# Reading an antibody interface with Cas2, mutation by mutation

The starting design was an antibody Fv modelled against a mostly helical face of the CRISPR-associated endoribonuclease Cas2 from Propionibacteriaceae. All structures and binding outcomes here were predicted by computer, not measured.

Target sequence: MRQDSHRYLIAYDVPDDKRRGHMAVTLKRFGLRVQFSVFMVDCSPSHVLVLQRELEDIMDRDQDSVLVSDLGLSKTADDRAVTWLGHSRYIVGDGSMII

Starting design: VH: EVQLVESGGGLVQPGGSLRLSCAASGFTFSDYVMNWVRQAPGKGLEWVGEILELEPYSTTHYAESVKGRFTISRDDSKNSLYLQMNSLKTEDTAVYYCARRPSSRSWKEGGPFQFDPWGQGTTVTVSS VL: DIVMTQTPLSLSVTPGQPASISCKSSQSLVLDDSFIILNWVLQKPGQSPQRLIYENSNRASGVPDRFSGSGSGTDFTLKISRVEAEDVGVYYCMQFDAWYTFGQGTKLEIK

This is the structural model for those sequences.
């Protein structure tokens, strides 16, 4: 993981099945799915702009919403910015998820 | 008439290098994601790598089998896609296809995760 | 990586008869119980590959109605209701969930 990598929480609400599917496949190429419509993405701030452009081109601005939150540097974000309640789902240092 | 034409294939010794080109015509090249896919003799298709459209910048991704040895680049001013292959192995012997897929800015019906068209291929042989 | 396994690897069919090709994935290709992350690609003899079926069940432009895709979970099927001479070639399933992986191919021949 790069020193300048940030962890982004990306959540979406997309009613259309096809747009939602394309959005989820796109996000899986950048990060890990942690909830039904929530992804954690570790990438540079410049790379997240590419991802945002891709999501904007998929979404319908009148019907869909996408939340992008910068949780800070990837190597410290899980401990400082994320709390899990119930079933534990967390990302280890190499981007893997432990359930 | 959308067309993709590969070139630069040939015979090379193990450990050698080769650069493939793919010339594109009939579409706005800068709006499309470009891919390399290969086919070993008598075998099936294997994805090699992908390069996103230009601006904000062209991000690349590679199959694990070629990562660190192959580099994909593009020159939108020349409507051209390139594959630089270094440290070639006999296992890299294949017909190499370039293939286009839509970006999120260029896809229409059928979604962005389809390769269309494919070029006619160029043959790379890695042999002692 | 997601492994894609096709059966049979070779198929000989009398013209006018149906054909069926199975594709199994090492993990589910169904997203949100509704979106299927699987395509079918055809490579005719002496030609480069071409798209055939996208997102499991949608025919690409110009693909005849006799081709259909179905399945869910990890099991997918391409069917040709009445095989014609022009259908010869190698059929590949392809996942697009984790980058791209192709099945080994199923060669269709006419007998």

Residues are numbered sequentially along each chain, and antibody residues are marked VH or VL.

The light-chain loops lay along the target helix running from Asp17 to Arg29, with acidic side chains meeting target Arg20, Lys28 and nearby Arg33. CDR-H3 gathered around target His22 and reached across to Glu54 and Asp57 on a second helix. CDR-H2 touched that helix at Ser46, His47 and Val50. This design was the first template, meaning the best design so far, on which each round's mutations were made.

## Round 1: VL L31Y + F35D

This CDR-L1 pair was predicted to diminish binding and was dropped. VL Leu31 had rested on target Ala24, and VL Phe35 on target Gly21, His22 and Val25. The variant could not be placed reliably, so its contacts were unknown. Aspartate plausibly suited that largely nonpolar patch poorly, but its effect was not isolated.

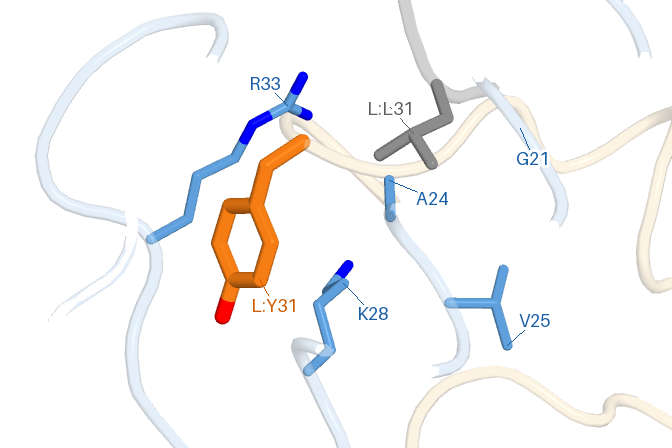
VL L31Y, overlaid on the template's pose near target Ala24, Val25 and Arg33, with the old side chain gray, the new one orange and target residues blue. Only one of the repeated predictions is pictured each time, with dashes for its possible hydrogen bonds; the text counts only contacts that most of the models share.

## Round 2: VH Y57L + P112L

Predicted affinity increased greatly, and this variant became the template. In CDR-H2, VH Leu57 still touched target Ser46 but gave up the tyrosine's hydrogen bonds to Ser46 and His47. In CDR-H3, VH Leu112 kept the proline's contact with target His22 and also reached Ile58. Target Lys18 gained packing from VH Trp107 and a salt bridge from VL Glu55. A hydrophobic link between the helices may have helped, though neither mutation could be credited alone.

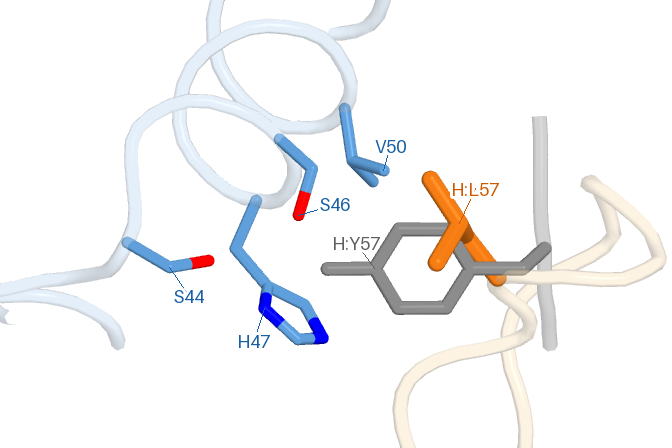
VH Y57L beside target Ser46, His47 and Val50.

## Round 3: VH R105S + VL F35Y

Together these were predicted to be harmless but no improvement, so the template stayed. VH Ser105 shed both the arginine's salt bridge to target Asp57 and its closeness to the like-charged target Arg53. VL Tyr35 preserved the ring's packing on target Lys18, Gly21 and His22 and added a hydrogen bond to His22. Elsewhere, VL Asp32 lost its salt bridge to target Arg20. Gains and losses may have cancelled.

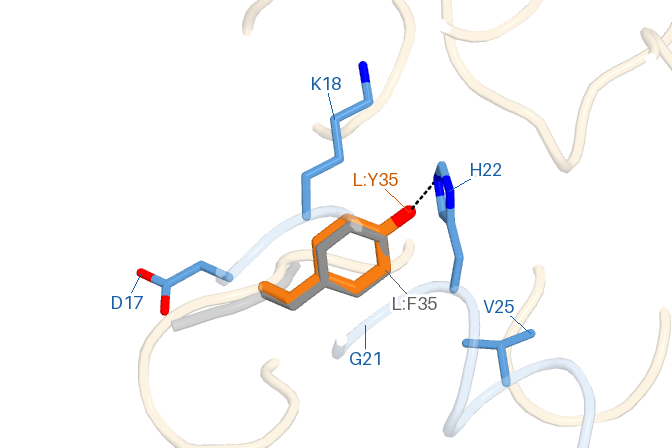
VL F35Y with target Lys18, Gly21 and His22.

## Round 4: VH F113W + VL E55Q

This variant was expected to be a weaker binder and was set aside. VH Phe113 had covered target His22, Val25 and Arg29, whereas tryptophan hydrogen-bonded to His22 and lay against Val25, Thr26 and Arg29. In CDR-L2, neutral VL Gln55 lost the glutamate's salt bridge to target Lys18 and hydrogen bond to His22. Those losses may have outweighed anything the larger ring offered.

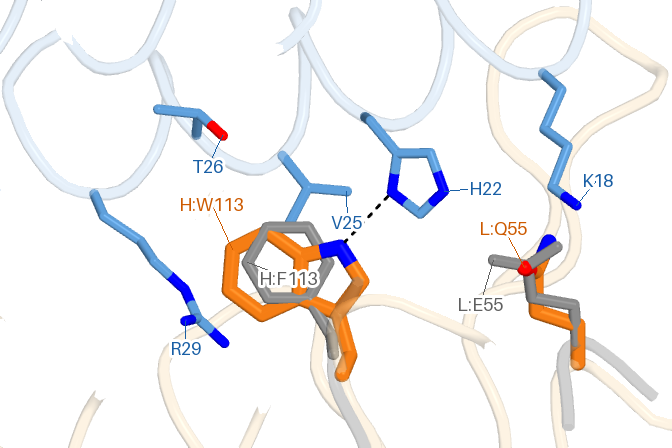
VH F113W and VL E55Q around target Lys18, His22, Val25 and Arg29.

## Round 5: VH R101N + S104G

Predicted affinity decreased sharply, and the template was retained. Both CDR-H3 residues had engaged target Glu54, VH Arg101 through a salt bridge and VH Ser104 through hydrogen bonds. Removing both partners may have been too costly, but no dependable structure emerged to show it.

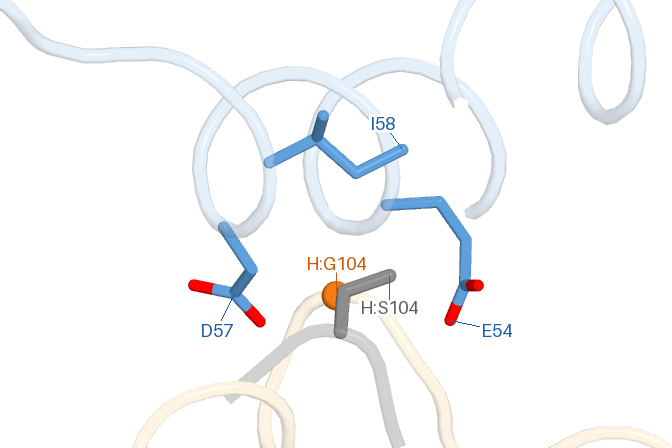
VH S104G, overlaid on the template's pose near target Glu54, Asp57 and Ile58.

## Round 6: VH L57G

Predicted binding was essentially unchanged, and the leucine stayed. VH Leu57 had touched target Ser46, while glycine made no lasting contact. The salt bridge between VL Asp32 and target Arg20 also disappeared. Neither interaction seemed to contribute much in this template.

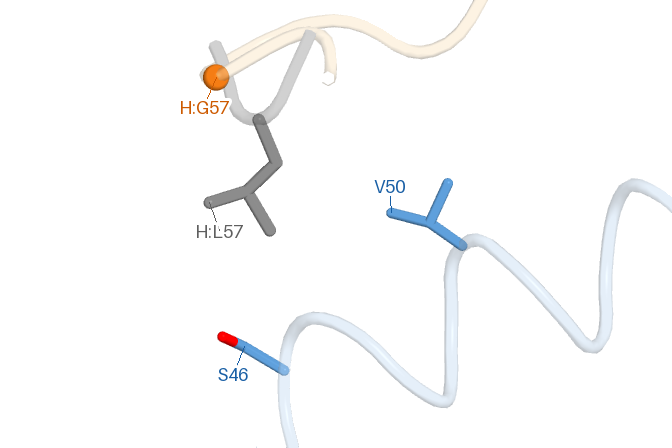
VH L57G near target Ser46 and Val50.

## Round 7: VH S104G + VL L31Y

This combination was predicted to boost binding and became the template. VH Gly104 gave up the serine's hydrogen bonds to target Glu54, while VL Tyr31 extended the leucine's coverage from target Ala24 to Val25 as well. VH Glu50 gained a salt bridge to target Arg29. Broader packing may have helped, although the two effects were not separated. Both mutations had appeared in losing pairs, a reminder that a pair's result need not describe each member.

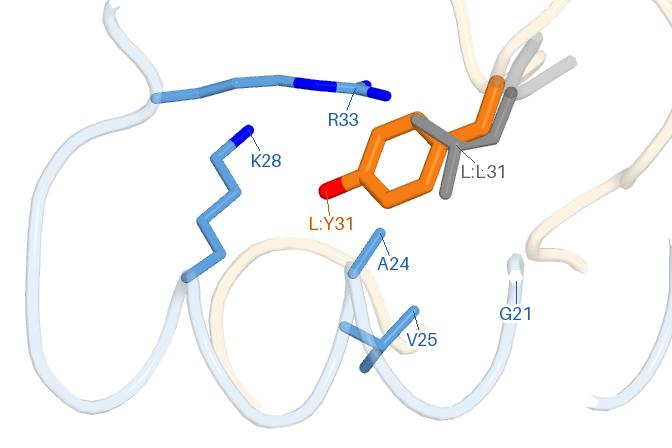
VL L31Y beside target Gly21, Ala24 and Val25.

## Round 8: VH L112V + VL D32G

The variant was predicted to bind far worse and was discarded. The shorter VH Val112 still met target His22 but no longer reached Ile58. VL Gly32 lost the aspartate's salt bridges to target Arg20 and Arg33. Lost reach, lost charge or both could explain the drop, which came despite new hydrogen bonds from VL Tyr31 to target Tyr12 and Arg33.

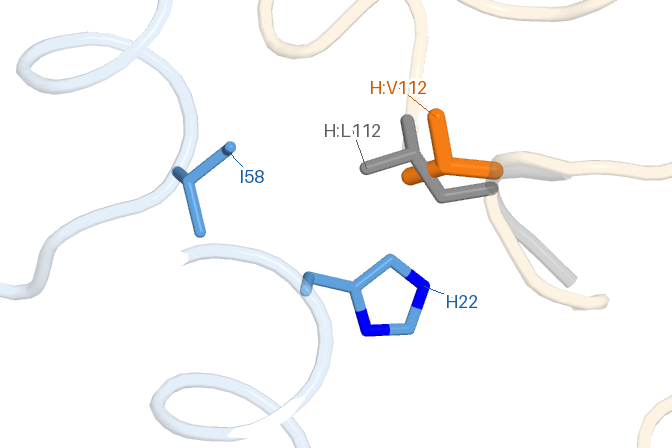
VH L112V with target His22 and Ile58.

## Round 9: VL E55A

This mutation was predicted to be harmful and was not kept. Alanine removed the salt bridge to target Lys18 and the hydrogen bond to His22. Neighboring VL Tyr54 formed its own hydrogen bond to target His22, apparently without making up the loss. With round 4, this suggested that a negative charge belonged beside target Lys18.

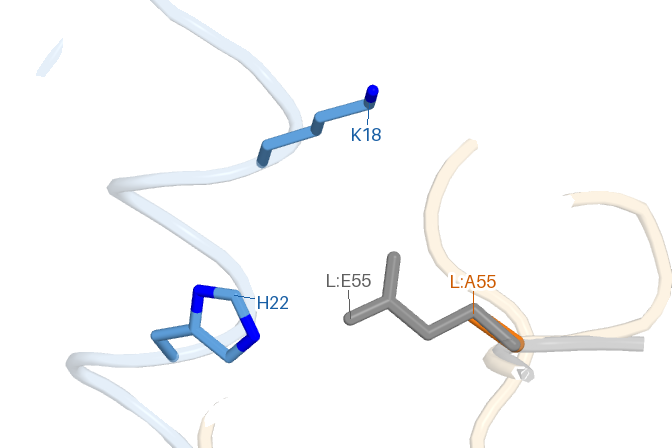
VL E55A near target Lys18 and His22.

## Round 10: VH W107E

Predicted affinity decreased steeply, leaving the template unchanged. VH Trp107 in CDR-H3 had lain against target Lys18 and His22, whereas glutamate found no stable partner. CDR-L3 also lost contacts with target Val25 and Arg29. A nearby lysine was evidently not enough to make an acid useful, probably because this position needed a broad packing surface.

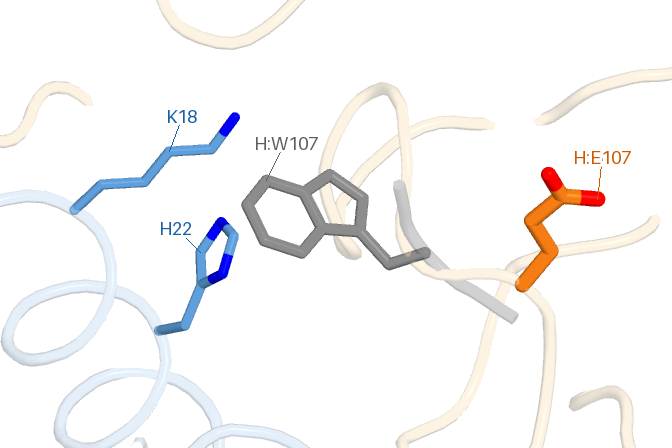
VH W107E beside target Lys18 and His22.

## Round 11: VH L52Y + VL F96Q

This variant was expected to be a much weaker binder and was dropped. VH Leu52 had only grazed the target, and tyrosine there reached target Phe30 and Glu54. In CDR-L3, VL Gln96 kept its backbone hydrogen bond to target Arg29 but lost the phenylalanine's packing on Val25. Uncovering that valine was one plausible cost, though the bulkier tyrosine could also have contributed.

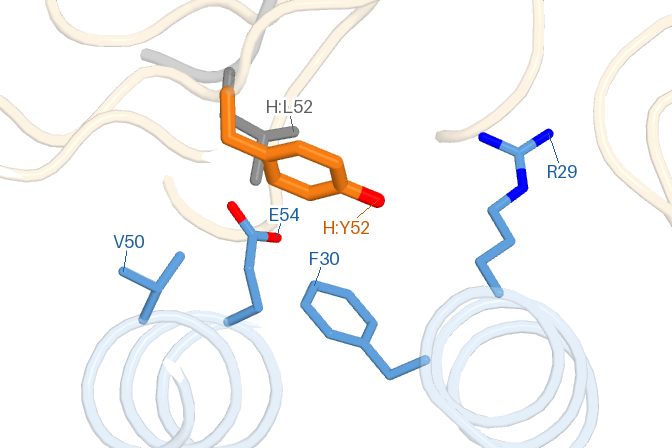
VH L52Y among target Phe30, Val50 and Glu54.

## Round 12: VH L54D + R101W

The pair was predicted to diminish binding severely and was not carried forward. VH Asp54 kept the leucine's contact with target Val50 but not Arg53. VH Trp101 removed a positive charge near target Arg29 yet scarcely touched it. The antibody shifted, pulling VH Leu112 off target His22 and Ile58, and VH Phe113 off Val25. That disruption probably outweighed any relief from repulsion.

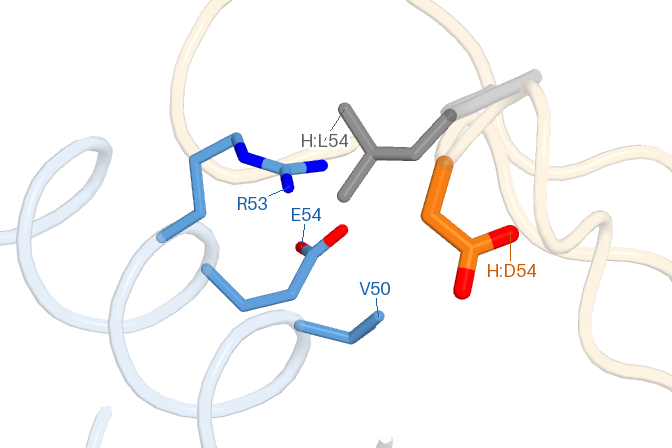
VH L54D near target Val50, Arg53 and Glu54.

## Round 13: VH G104Y + VL D97Y

Predicted affinity decreased by a wide margin, so the template stood. VH Gly104 had just brushed target Asp57 and Ile58, and VL Asp97 had formed a salt bridge with target Lys28. With no trustworthy placement for the variant, crowding at the first site and lost charge at the second remained conjectures.

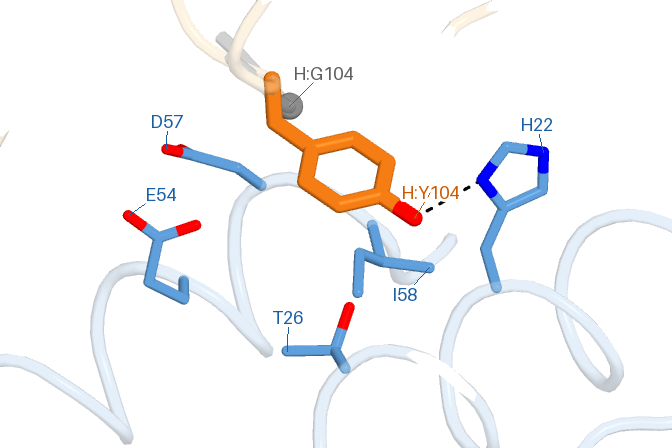
VH G104Y with target Glu54, Asp57 and Ile58.

## Round 14: VL F35Y + W99P

These mutations were predicted to be very harmful together and were rejected. VL Phe35 had covered target Lys18, Gly21 and His22, while VL Trp99 had held target Arg29 through packing and a backbone hydrogen bond. The new binding geometry was uncertain. Because VL F35Y had been tolerated in round 3, suspicion fell on proline, which removes the aromatic ring and constrains the backbone.

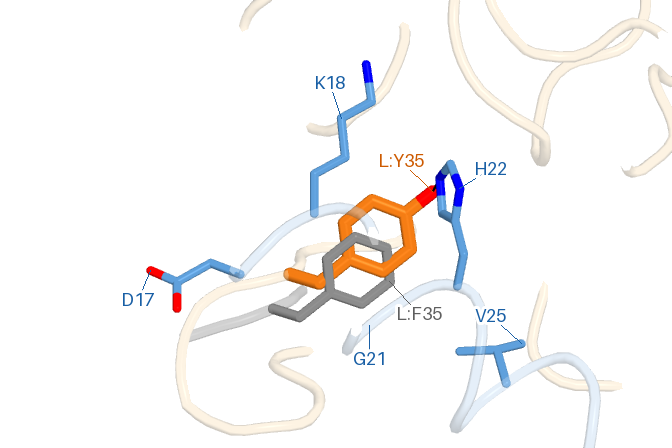
VL F35Y near target Lys18, Gly21 and His22.

## Round 15: VH F113Q

The variant was predicted to bind much worse, and phenylalanine stayed. VH Gln113 still touched target Val25 and hydrogen-bonded to Arg29, but the ring's packing against target His22 and Arg29 was gone. A flexible polar side chain seemed a poor substitute for an aromatic face, even with a new hydrogen bond.

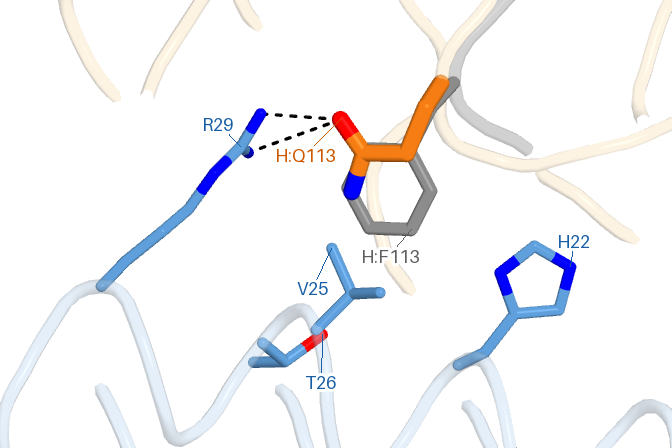
VH F113Q against target His22, Val25 and Arg29.

## Round 16: VH L54P

This CDR-H2 mutation was predicted to be helpful and entered the template. VH Leu54 had leaned on target Val50 and Arg53, whereas proline hydrogen-bonded to Arg53 through its backbone. VH Glu53 and VH Glu55 also gained contacts with that arginine, and VH Pro56 met target Leu49, although VH Glu50 lost its salt bridge to target Arg29. Proline probably favored a loop shape that fitted this helix better.

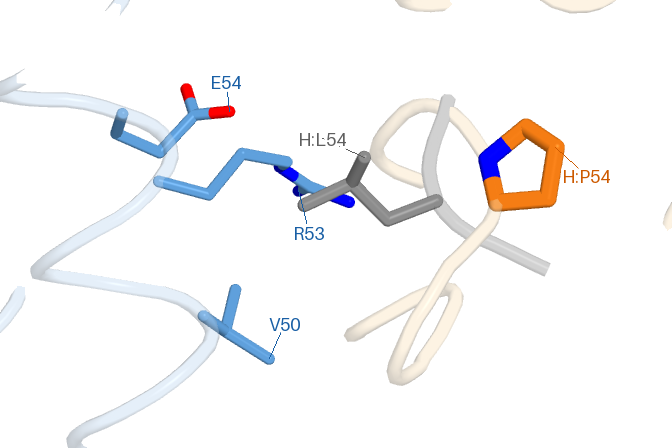
VH L54P beside target Val50, Arg53 and Glu54.

## Round 17: VH E50Y

Predicted affinity decreased greatly, and the mutation was not adopted. VH Glu50 had made only marginal contact with target Arg29, and the variant yielded no reliable arrangement. The contacts did not explain so large a loss.

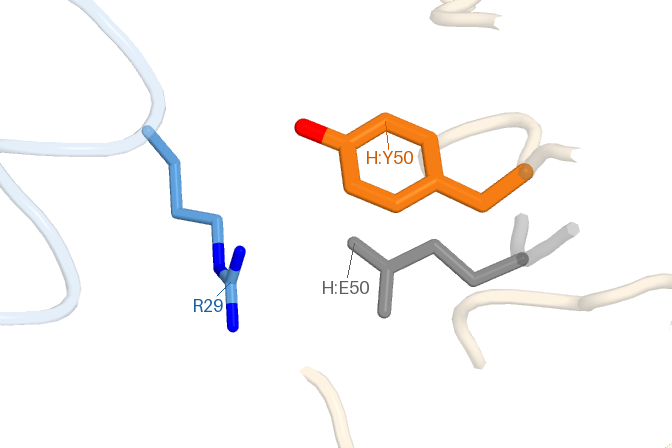
VH E50Y near target Arg29.

## What the predictions favored

The best design came from round 16 and carried VH L54P + Y57L + S104G + P112L with VL L31Y. It was expected to be a far stronger binder than the start, and its interface was modelled with confidence.

Final design: VH: EVQLVESGGGLVQPGGSLRLSCAASGFTFSDYVMNWVRQAPGKGLEWVGEILEPEPLSTTHYAESVKGRFTISRDDSKNSLYLQMNSLKTEDTAVYYCARRPSGRSWKEGGLFQFDPWGQGTTVTVSS VL: DIVMTQTPLSLSVTPGQPASISCKSSQSLVYDDSFIILNWVLQKPGQSPQRLIYENSNRASGVPDRFSGSGSGTDFTLKISRVEAEDVGVYYCMQFDAWYTFGQGTKLEIK

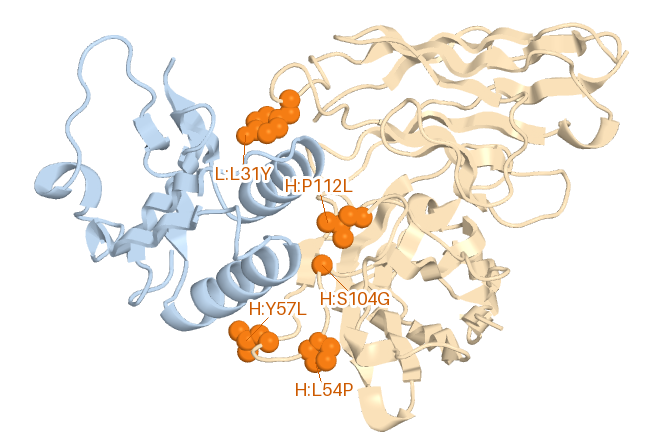
The final complex, with the target pale blue, the antibody pale orange and side chains that differ from the start as orange spheres.

The predictions favored large nonpolar side chains over target Lys18, His22, Val25 and Arg29. Single mutations made the clearest case for the aromatic VH Trp107 and VH Phe113. Paired mutations gave less direct support to rings at VL 31, 35, 96 and 99, and to a leucine at VH 112 long enough to reach target Ile58.

Around that core, they favored acids facing the target's basic residues, most clearly VL Glu55 at Lys18, and more tentatively VL Asp32 near Arg20 and Arg33 and VL Asp97 at Lys28. Along the second helix, they favored proline at VH 54, with the loop backbone engaging target Arg53. Glycine was acceptable at VH 104 alongside VL Tyr31, and VH 57 needed no side chain when tested.

They disfavored replacing core rings with polar residues, neutralizing VL Glu55 and putting tyrosine at VH 50, even though that position barely met the target. Pairs that replaced VH Arg101, put tyrosine at VH 104 or put proline at VL 99 also fared poorly, although those effects were never isolated.